The binder covers a largely acidic face of the ASCH protein from the Streptococcus anginosus group. Helices and loops rich in glutamate and aspartate lie beside a nonpolar patch, and the binder, an 87-residue minibinder, meets them with a helix and a beta sheet.

Target sequence: MNLIELSGKYPRAEVWAHPDEFPNLYDLTLRGVKQATSSWFEEYEKDKESLPKVGEVSIMLDRMENPSRALVMVTKEVLVRPFHQVTAEEAFLEGEGNRSLRDWQTIFGDYWRKTLPEEGLEF

Starting binder sequence: NNGGKEVYIADIEIPLPPNPDIGRVARFLKYLEKELKAPKLVFTIQGDVVLVRMKALMSSAEDYAEQILRLAKESGFKIKVTVRKSQ

Folding the sequences together gives this model.
């Protein structure tokens, strides 16, 4: 799979990867276990960036350092909700950990408590 | 407390030669991410140029641009960089 060919086909698609420290997330996505990703809404507002739109295409790499594989990602749904209102179904679709809501809250809560202050935001 | 630092967003343009080595570009972007602590960088490839967006906690726009340009020169890339303050 050639990134140049994909970018030619989808010239406005943003290219991105999960942190290289989490190499399993690409494979979870490839296997269909991971069908959703979560981001912190205030980051979009702070950076004056629009939310993803339904139908929007992006290209996800297996890793940033020496990438070898890529997936074409199509946004099918965009949901904005408070952290504590994420549902068990949504956590299951995120596909991380044991796929339960409780595990989702632990994984993402720990992540955002660490990372948001680095951007001048609060969890 | 950010110690007098604020979040800045850098927009970087990396010209590509014919038959470009995208792996080399990706390694350079990873190097920038690591050295400047700029997670979640994104890029697009538009013809013969890679357009990169990268944010980091820095003391000024000028300092951020200077660090990016220094790392690019060190890595053998000639780039264009502009920086704006995040909200």
């Amino acid at each position: 799979m050639n990134l140049i060919e994909l970018s030619g086909k989808y010239p406005r698609a943003e290219v991105w990867a999960h942190p290289d420290e989490f190499p399993n997330l690409y494979d979870l996505t490839l296997r269909g276990v991971k069908q959703a990703t979560s981001s912190w809404f205030e980051e979009y507002e702070k950076d004056k960036e629009s939310l993803p739109k339904v139908g929007e295409v992006s290209i996800m790499l297996d890793r940033m350092e020496n990438p070898s594989r890529a997936l074409v990602m199509v946004t099918k749904e965009v949901l904005v909700r408070p952290f504590h209102q994420v549902t068990a179904e949504e956590a299951f679709l995120e596909g991380e950990g044991n796929r339960s809501l409780r595990d989702w809250q632990t994984i993402f809560g720990d992540y955002w408590r660490k990372t948001l202050p680095e951007e001048g935001l609060e969890f | 407390n950010n110690g007098g630092k604020e979040v800045y967003i850098a927009d970087i343009e990396i010209p590509l030669p014919p038959n470009p080595d995208i792996g080399r570009v990706a390694r350079f972007l990873k190097y920038l991410e690591k050295e400047l602590k700029a997670p979640k960088l994104v890029f697009t490839i538009q013809g013969d140029v890679v357009l990169v967006r990268m944010k980091a906690l820095m003391s000024s726009a000028e300092d951020y641009a200077e660090q990016i340009l220094r790392l690019a020169k060190e890595s053998g890339f000639k780039i264009k960089v502009t920086v704006r303050k995040s909200q």

Every structure and binding outcome described here is computed, not measured. Each mutant alters only the binder and is compared with the working design, the best one found up to that point.

## Mutant 1: positions 41 and 59

Leu41 to Met is paired with Ser59 to Pro. Leu41, on the binder's second strand, only grazes target Met64, while Ser59 sits in a loop with no lasting hold on the target.

Predicted binding is greatly improved, and both changes enter the working design. Met41 rests against target Met64, while Pro59 stays clear of the interface. The flexible methionine may fit better, or proline may stiffen its loop; this pair cannot separate those explanations.

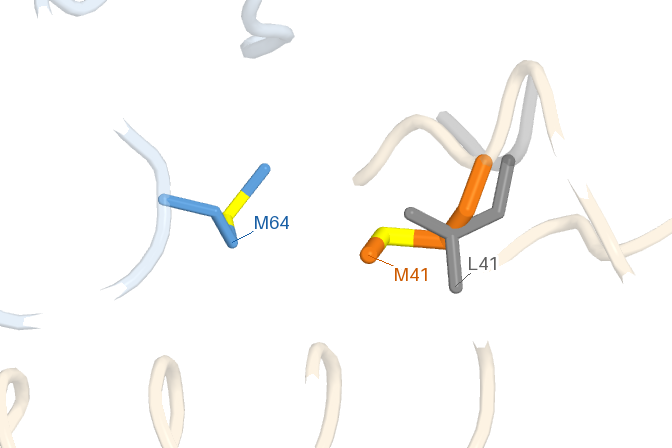
Leu41 to Met near target Met64, with the old side chain gray, the new one orange and target residues blue. Dashes in these pictures mark polar contacts in a single prediction; only those that persist from model to model count as bonds in the text.

## Mutant 2: positions 9 and 84

The changes are Ile9 to Val and Arg84 to Leu. On the first strand, Ile9 leans on target Asp47. On the fourth, Arg84 hydrogen bonds to that residue's backbone and forms a salt bridge with target Glu49.

The pair greatly reduces predicted binding and is dropped. Neither replacement keeps hold of the target, and binder Arg53 loses its bridge to target Glu14. Valine is shorter and leucine uncharged, so either could loosen the grip on this acidic stretch.

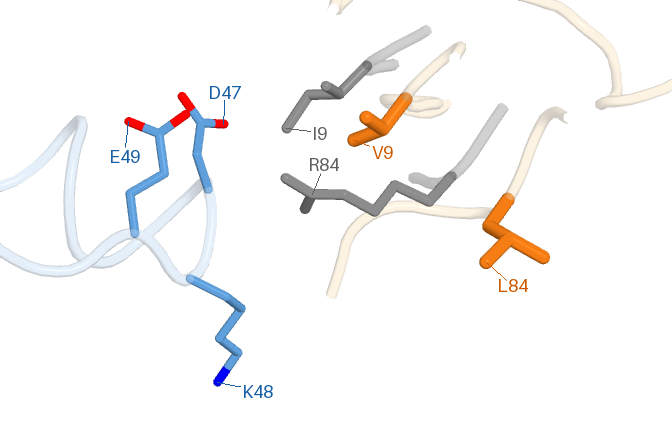
Arg84 to Leu and Ile9 to Val, with target Asp47, Lys48 and Glu49.

## Mutant 3: positions 57 and 86

Leu57 to Ala comes with Ser86 to Gln. Leu57, on the third strand, brushes target Glu118. Ser86, in the binder's tail, hydrogen bonds to target Asp47 and the backbone of target Lys46.

Predicted binding is sharply reduced, so the working design stands. Ala57 falls out of contact, and Gln86 keeps the bond to Lys46 but not to Asp47. Glutamine may be too long to reproduce serine's geometry, though trimming the leucine could matter too.

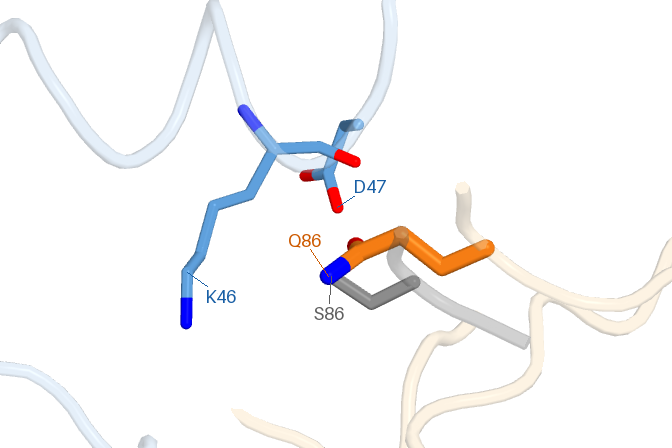
Ser86 to Gln beside target Lys46 and Asp47.

## Mutant 4: positions 46 and 84

Here the changes are Gln46 to Arg and Arg84 to Ser. Gln46, on the second strand, lightly touches target Pro11, and Arg84 holds target Asp47 and Glu49.

The result is a large reduction in predicted binding, and neither change is kept. Ser84 loses the arginine's contacts, while Arg46 brings positive charge near target Arg12. Repulsion is possible, but the loss of Arg84, shared with mutant 2, is also suspect.

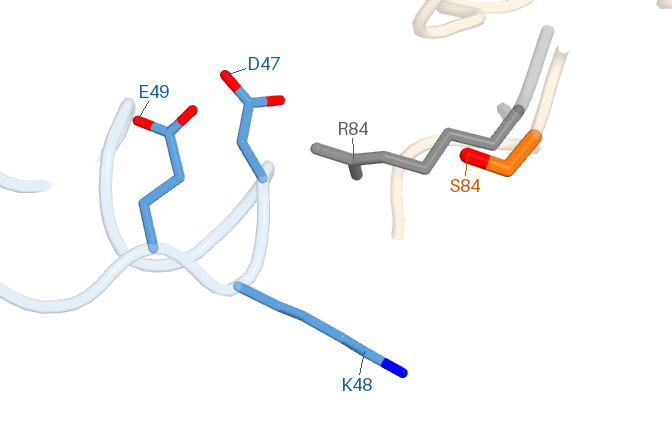
Arg84 to Ser, with target Asp47, Lys48 and Glu49.

## Mutant 5: position 44

Thr44 to Phe alters a second-strand residue that lies against target Glu14.

Predicted binding is greatly reduced, and threonine stays. Phe44 touches target Ala13 as well as Glu14, and the binder's first helix gains contacts too. These additions do not explain the outcome, a reminder that more contact need not mean a better design.

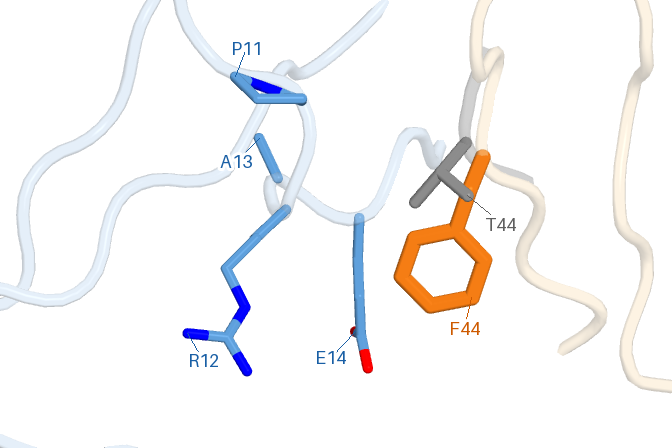
Thr44 to Phe beside target Pro11, Arg12, Ala13 and Glu14.

## Mutant 6: position 39

Pro39 to Lys replaces a residue at the start of the second strand that has no regular target partner.

This improves predicted binding, and Lys39 joins the working design. It forms a salt bridge with target Glu118 and lies along Glu119. Binder Asn2 also engages Glu118, although binder Lys40 gives up its bridge to target Glu43. A long, positive side chain plausibly suits these glutamates, and removing proline may also help the strand.

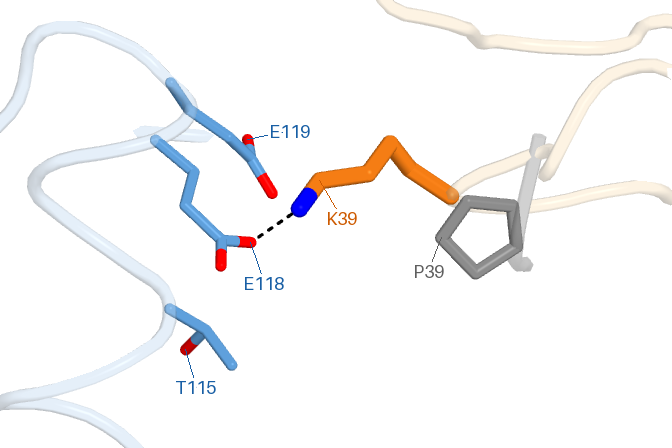
Pro39 to Lys, with target Thr115, Glu118 and Glu119.

## Mutant 7: position 46

Gln46 to Arg is now made alone. In the current model, Gln46 hydrogen bonds to the backbone of target Pro11.

Predicted binding is essentially unchanged, so glutamine remains. Arg46 merely skims Pro11, suggesting that the hydrogen bond is dispensable. This points to Arg84 to Ser as the likelier cause in mutant 4, although the working design has since changed.

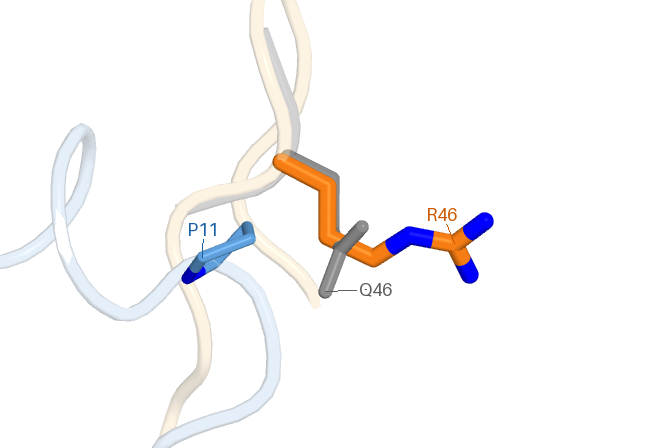
Gln46 to Arg next to target Pro11.

## Mutant 8: position 7

Val7 to Tyr enlarges a first-strand residue that sits against target Glu119.

The change leaves predicted binding about level and is not adopted. Tyr7 touches target Glu118 and Glu119 and hydrogen bonds to the former, while binder Lys39 switches its salt bridging from Glu118 to target Glu43 and Glu119. The interface seems to trade partners without a net gain.

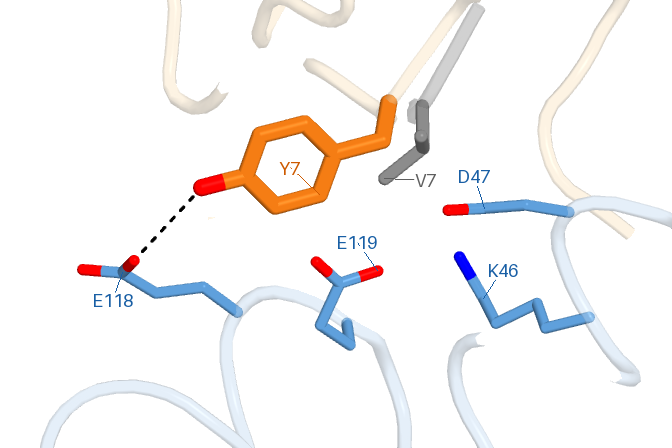
Val7 to Tyr among target Lys46, Asp47, Glu118 and Glu119.

## Mutant 9: position 44

Thr44 to Trp again replaces the threonine lying against target Glu14.

Predicted binding holds steady, and the working design keeps threonine. Trp44 contacts target Arg12 and Glu14 and hydrogen bonds to the Arg12 backbone, while binder Arg53 loses its bridge to Glu14. Bulk alone therefore cannot explain mutant 5. Tryptophan's ring NH, which phenylalanine lacks, may suit this polar site, though the two were tested in different working designs.

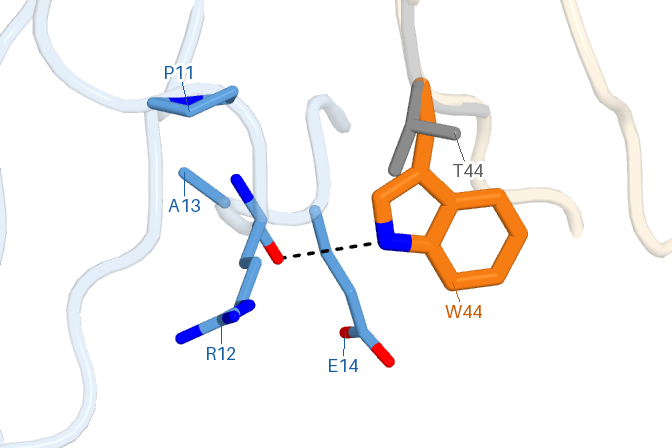
Thr44 to Trp beside target Pro11, Arg12, Ala13 and Glu14.

## Mutant 10: positions 9 and 53

Ile9 to Ala is combined with Arg53 to Asn. Ile9 rests on target Asp47, and Arg53, on the third strand, forms salt bridges with target Glu14 and Glu49.

Predicted binding is much reduced, and both changes are discarded. Neither shorter side chain stays in touch with the target, and binder Asn2 and Val7 lose their contacts too. Removing a positive charge between acidic residues is probably costly, but the smaller residue at position 9 may contribute.

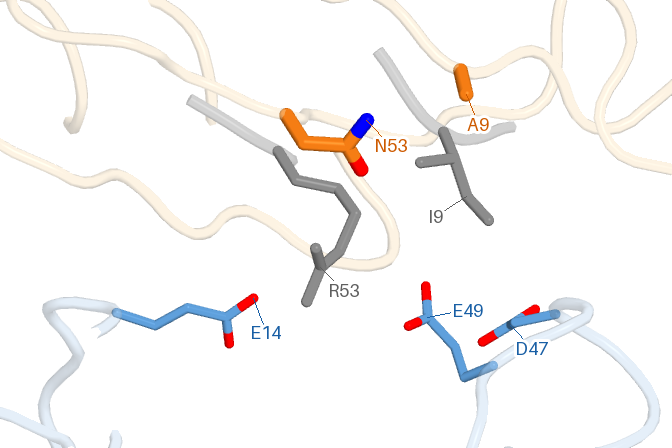
Arg53 to Asn and Ile9 to Ala, with target Glu14, Asp47 and Glu49.

## Mutant 11: position 46

Gln46 to His replaces the residue that hydrogen bonds to the backbone of target Pro11.

There is no clear shift in predicted binding, and glutamine is retained. His46 makes no persistent target contact. As with arginine, losing the bond appears to cost little, so this position probably lies at the margin of the interface.

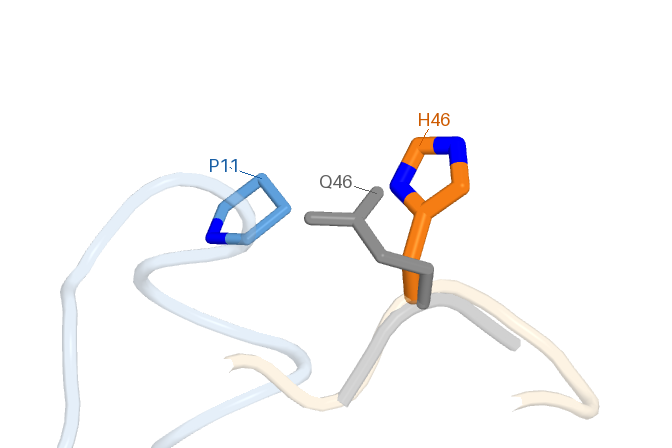
Gln46 to His next to target Pro11.

## Mutant 12: position 39

Lys39 to Tyr removes the charge from a side chain that pairs with target Glu118 and touches Glu119.

Predicted binding is effectively unchanged, so lysine stays. Tyr39 still touches Glu119, and binder Lys40 and Lys55 swap acidic partners. The Glu118 salt bridge thus seems optional. Mutant 6 may owe more to reaching Glu119, or to removing proline, than to charge.

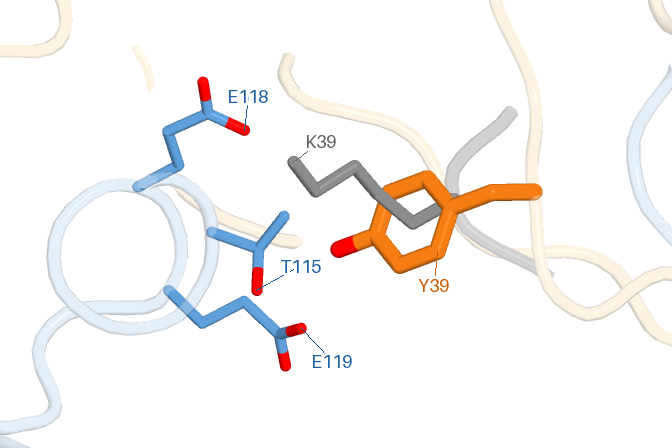
Lys39 to Tyr, with target Thr115, Glu118 and Glu119.

## Mutant 13: positions 43 and 53

Phe43 to Arg accompanies Arg53 to Asn. Phe43, on the second strand, nestles among target Leu3, Val15 and Met64, and its backbone hydrogen bonds to that of Val15. Arg53 bridges target Glu14 and Glu49.

Predicted binding is drastically reduced, and the mutant is set aside. The binder can no longer be placed reliably on the target, so no new contacts can be described. Burying charge in a nonpolar patch is probably unfavorable, and may compound the loss of Arg53.

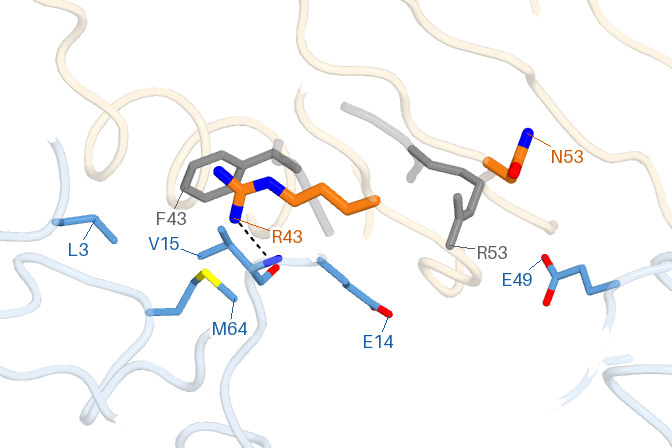
Phe43 to Arg and Arg53 to Asn, with target Leu3, Glu14, Val15, Glu49 and Met64.

## Mutant 14: position 41

Met41 to Leu restores the starting residue in place of the methionine resting against target Met64.

Predicted binding comes out about the same, and Met41 is kept. Leu41 only brushes target Val15, Trp16 and Met64. Methionine's closer fit apparently matters little here, which makes Pro59 the likelier source of the gain in mutant 1, though it is never tested alone.

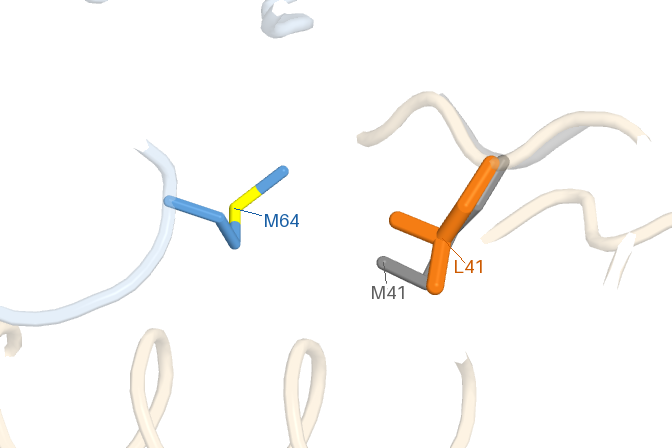
Met41 to Leu near target Met64.

## Mutant 15: positions 11 and 26

The changes are Asp11 to Thr and Ala26 to Leu. Asp11, on the first strand, has no stable target contact, while Ala26, in the first helix, touches target Pro67.

Predicted binding is improved, and both are carried forward. Leu26 reaches target Leu3 and Met64 as well as Pro67, and binder Pro20 settles against target Ile4. Leucine may cover the nonpolar patch more fully. Thr11 stays out of contact, but removing a negative charge could also help against an acidic target.

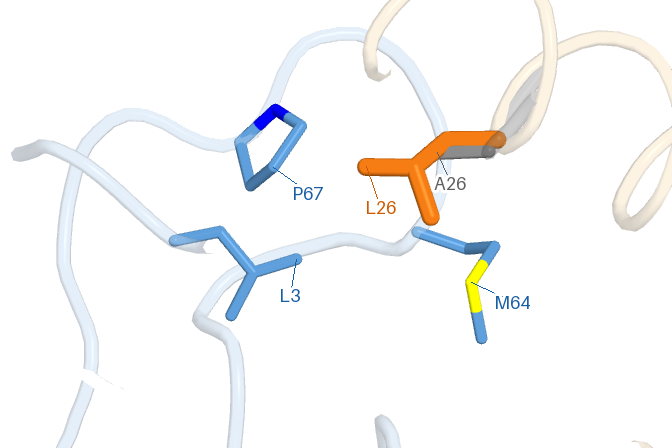
Ala26 to Leu among target Leu3, Met64 and Pro67.

## Mutant 16: positions 7 and 41

Val7 to Thr is made together with Met41 to Leu. Val7 contacts target Glu119, and Met41 contacts target Met64.

The pair leaves predicted binding roughly unchanged and is not retained. Thr7 keeps the Glu119 contact and hydrogen bonds to target Lys46, while binder Ser86 loses its bond to the Lys46 backbone. Leu41 again makes only glancing contact. Both replacements resemble the old residues in size, which may explain the tolerance.

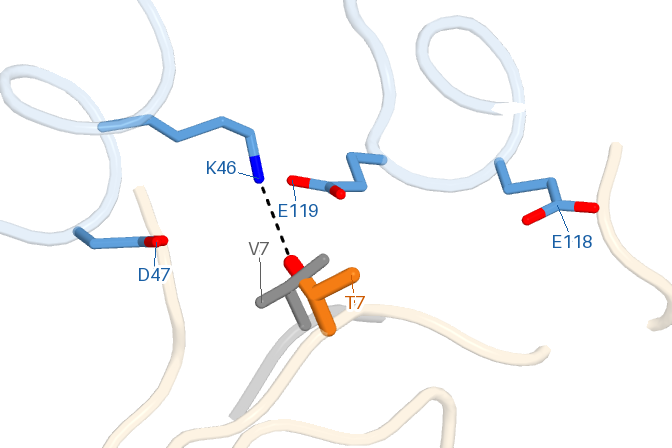
Val7 to Thr among target Lys46, Asp47, Glu118 and Glu119.

## Mutant 17: positions 53 and 86

Arg53 to Lys is paired with Ser86 to Asp. Arg53 bridges target Glu14 and Glu49, and Ser86 hydrogen bonds to target Asp47 and the Lys46 backbone.

A steep reduction in predicted binding follows, and the working design is left as it is. Lys53 keeps the charge but neither bridge, perhaps because it lacks arginine's reach and broad tip. Asp86 bonds to the backbone of target Asp47 but places negative charge beside that acidic residue. Either change could be responsible.

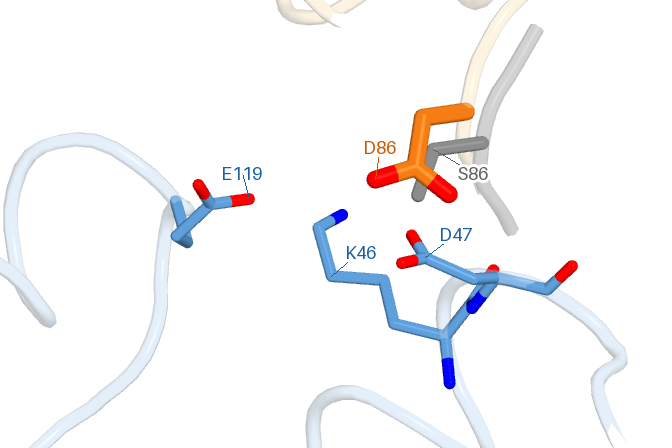
Ser86 to Asp, with target Lys46, Asp47 and Glu119.

## What the target wants

The best design is mutant 15, which carries Asp11 to Thr, Ala26 to Leu, Pro39 to Lys, Leu41 to Met and Ser59 to Pro. Its interface is modelled with confidence, and its predicted binding is greatly improved over the start.

Final binder sequence: NNGGKEVYIATIEIPLPPNPDIGRVLRFLKYLEKELKAKKMVFTIQGDVVLVRMKALMPSAEDYAEQILRLAKESGFKIKVTVRKSQ

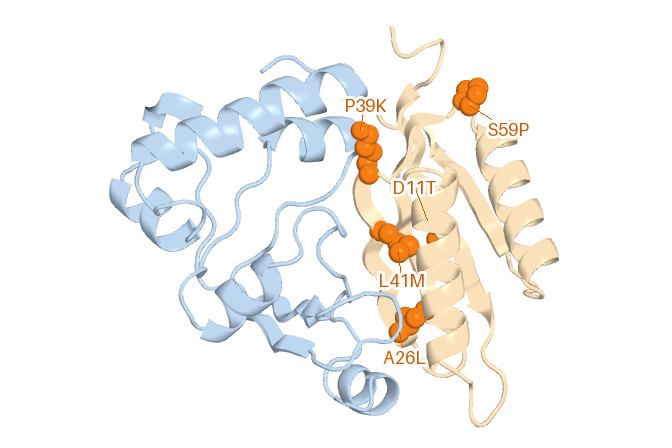
The final complex, with the target pale blue, the binder pale orange and side chains that differ from the start as orange spheres.

The predictions favor nonpolar side chains over the patch formed by target Leu3, Ile4, Val15, Met64 and Pro67. Binder Phe43 lies at its center, with Ile22, Leu26 and Ile45 around it.

On the acidic surface, they favor binder Arg53 reaching target Glu14 and Glu49, and Arg84, Ile9 and a small, neutral Ser86 around target Asp47. These preferences, like those for Phe43, Leu26, Leu57, Thr11 and Pro59, are inferred from paired changes. Binder Lys30 and Lys55 also form salt bridges but are untested.

Binder position 39 does better with lysine or tyrosine than with proline, while positions 7, 41 and 46 tolerate the alternatives tried. The predictions argue against phenylalanine at binder position 44 and, less directly, against charge in the nonpolar patch, an acid beside target Asp47, and replacing either interface arginine at 53 or 84 with a shorter side chain.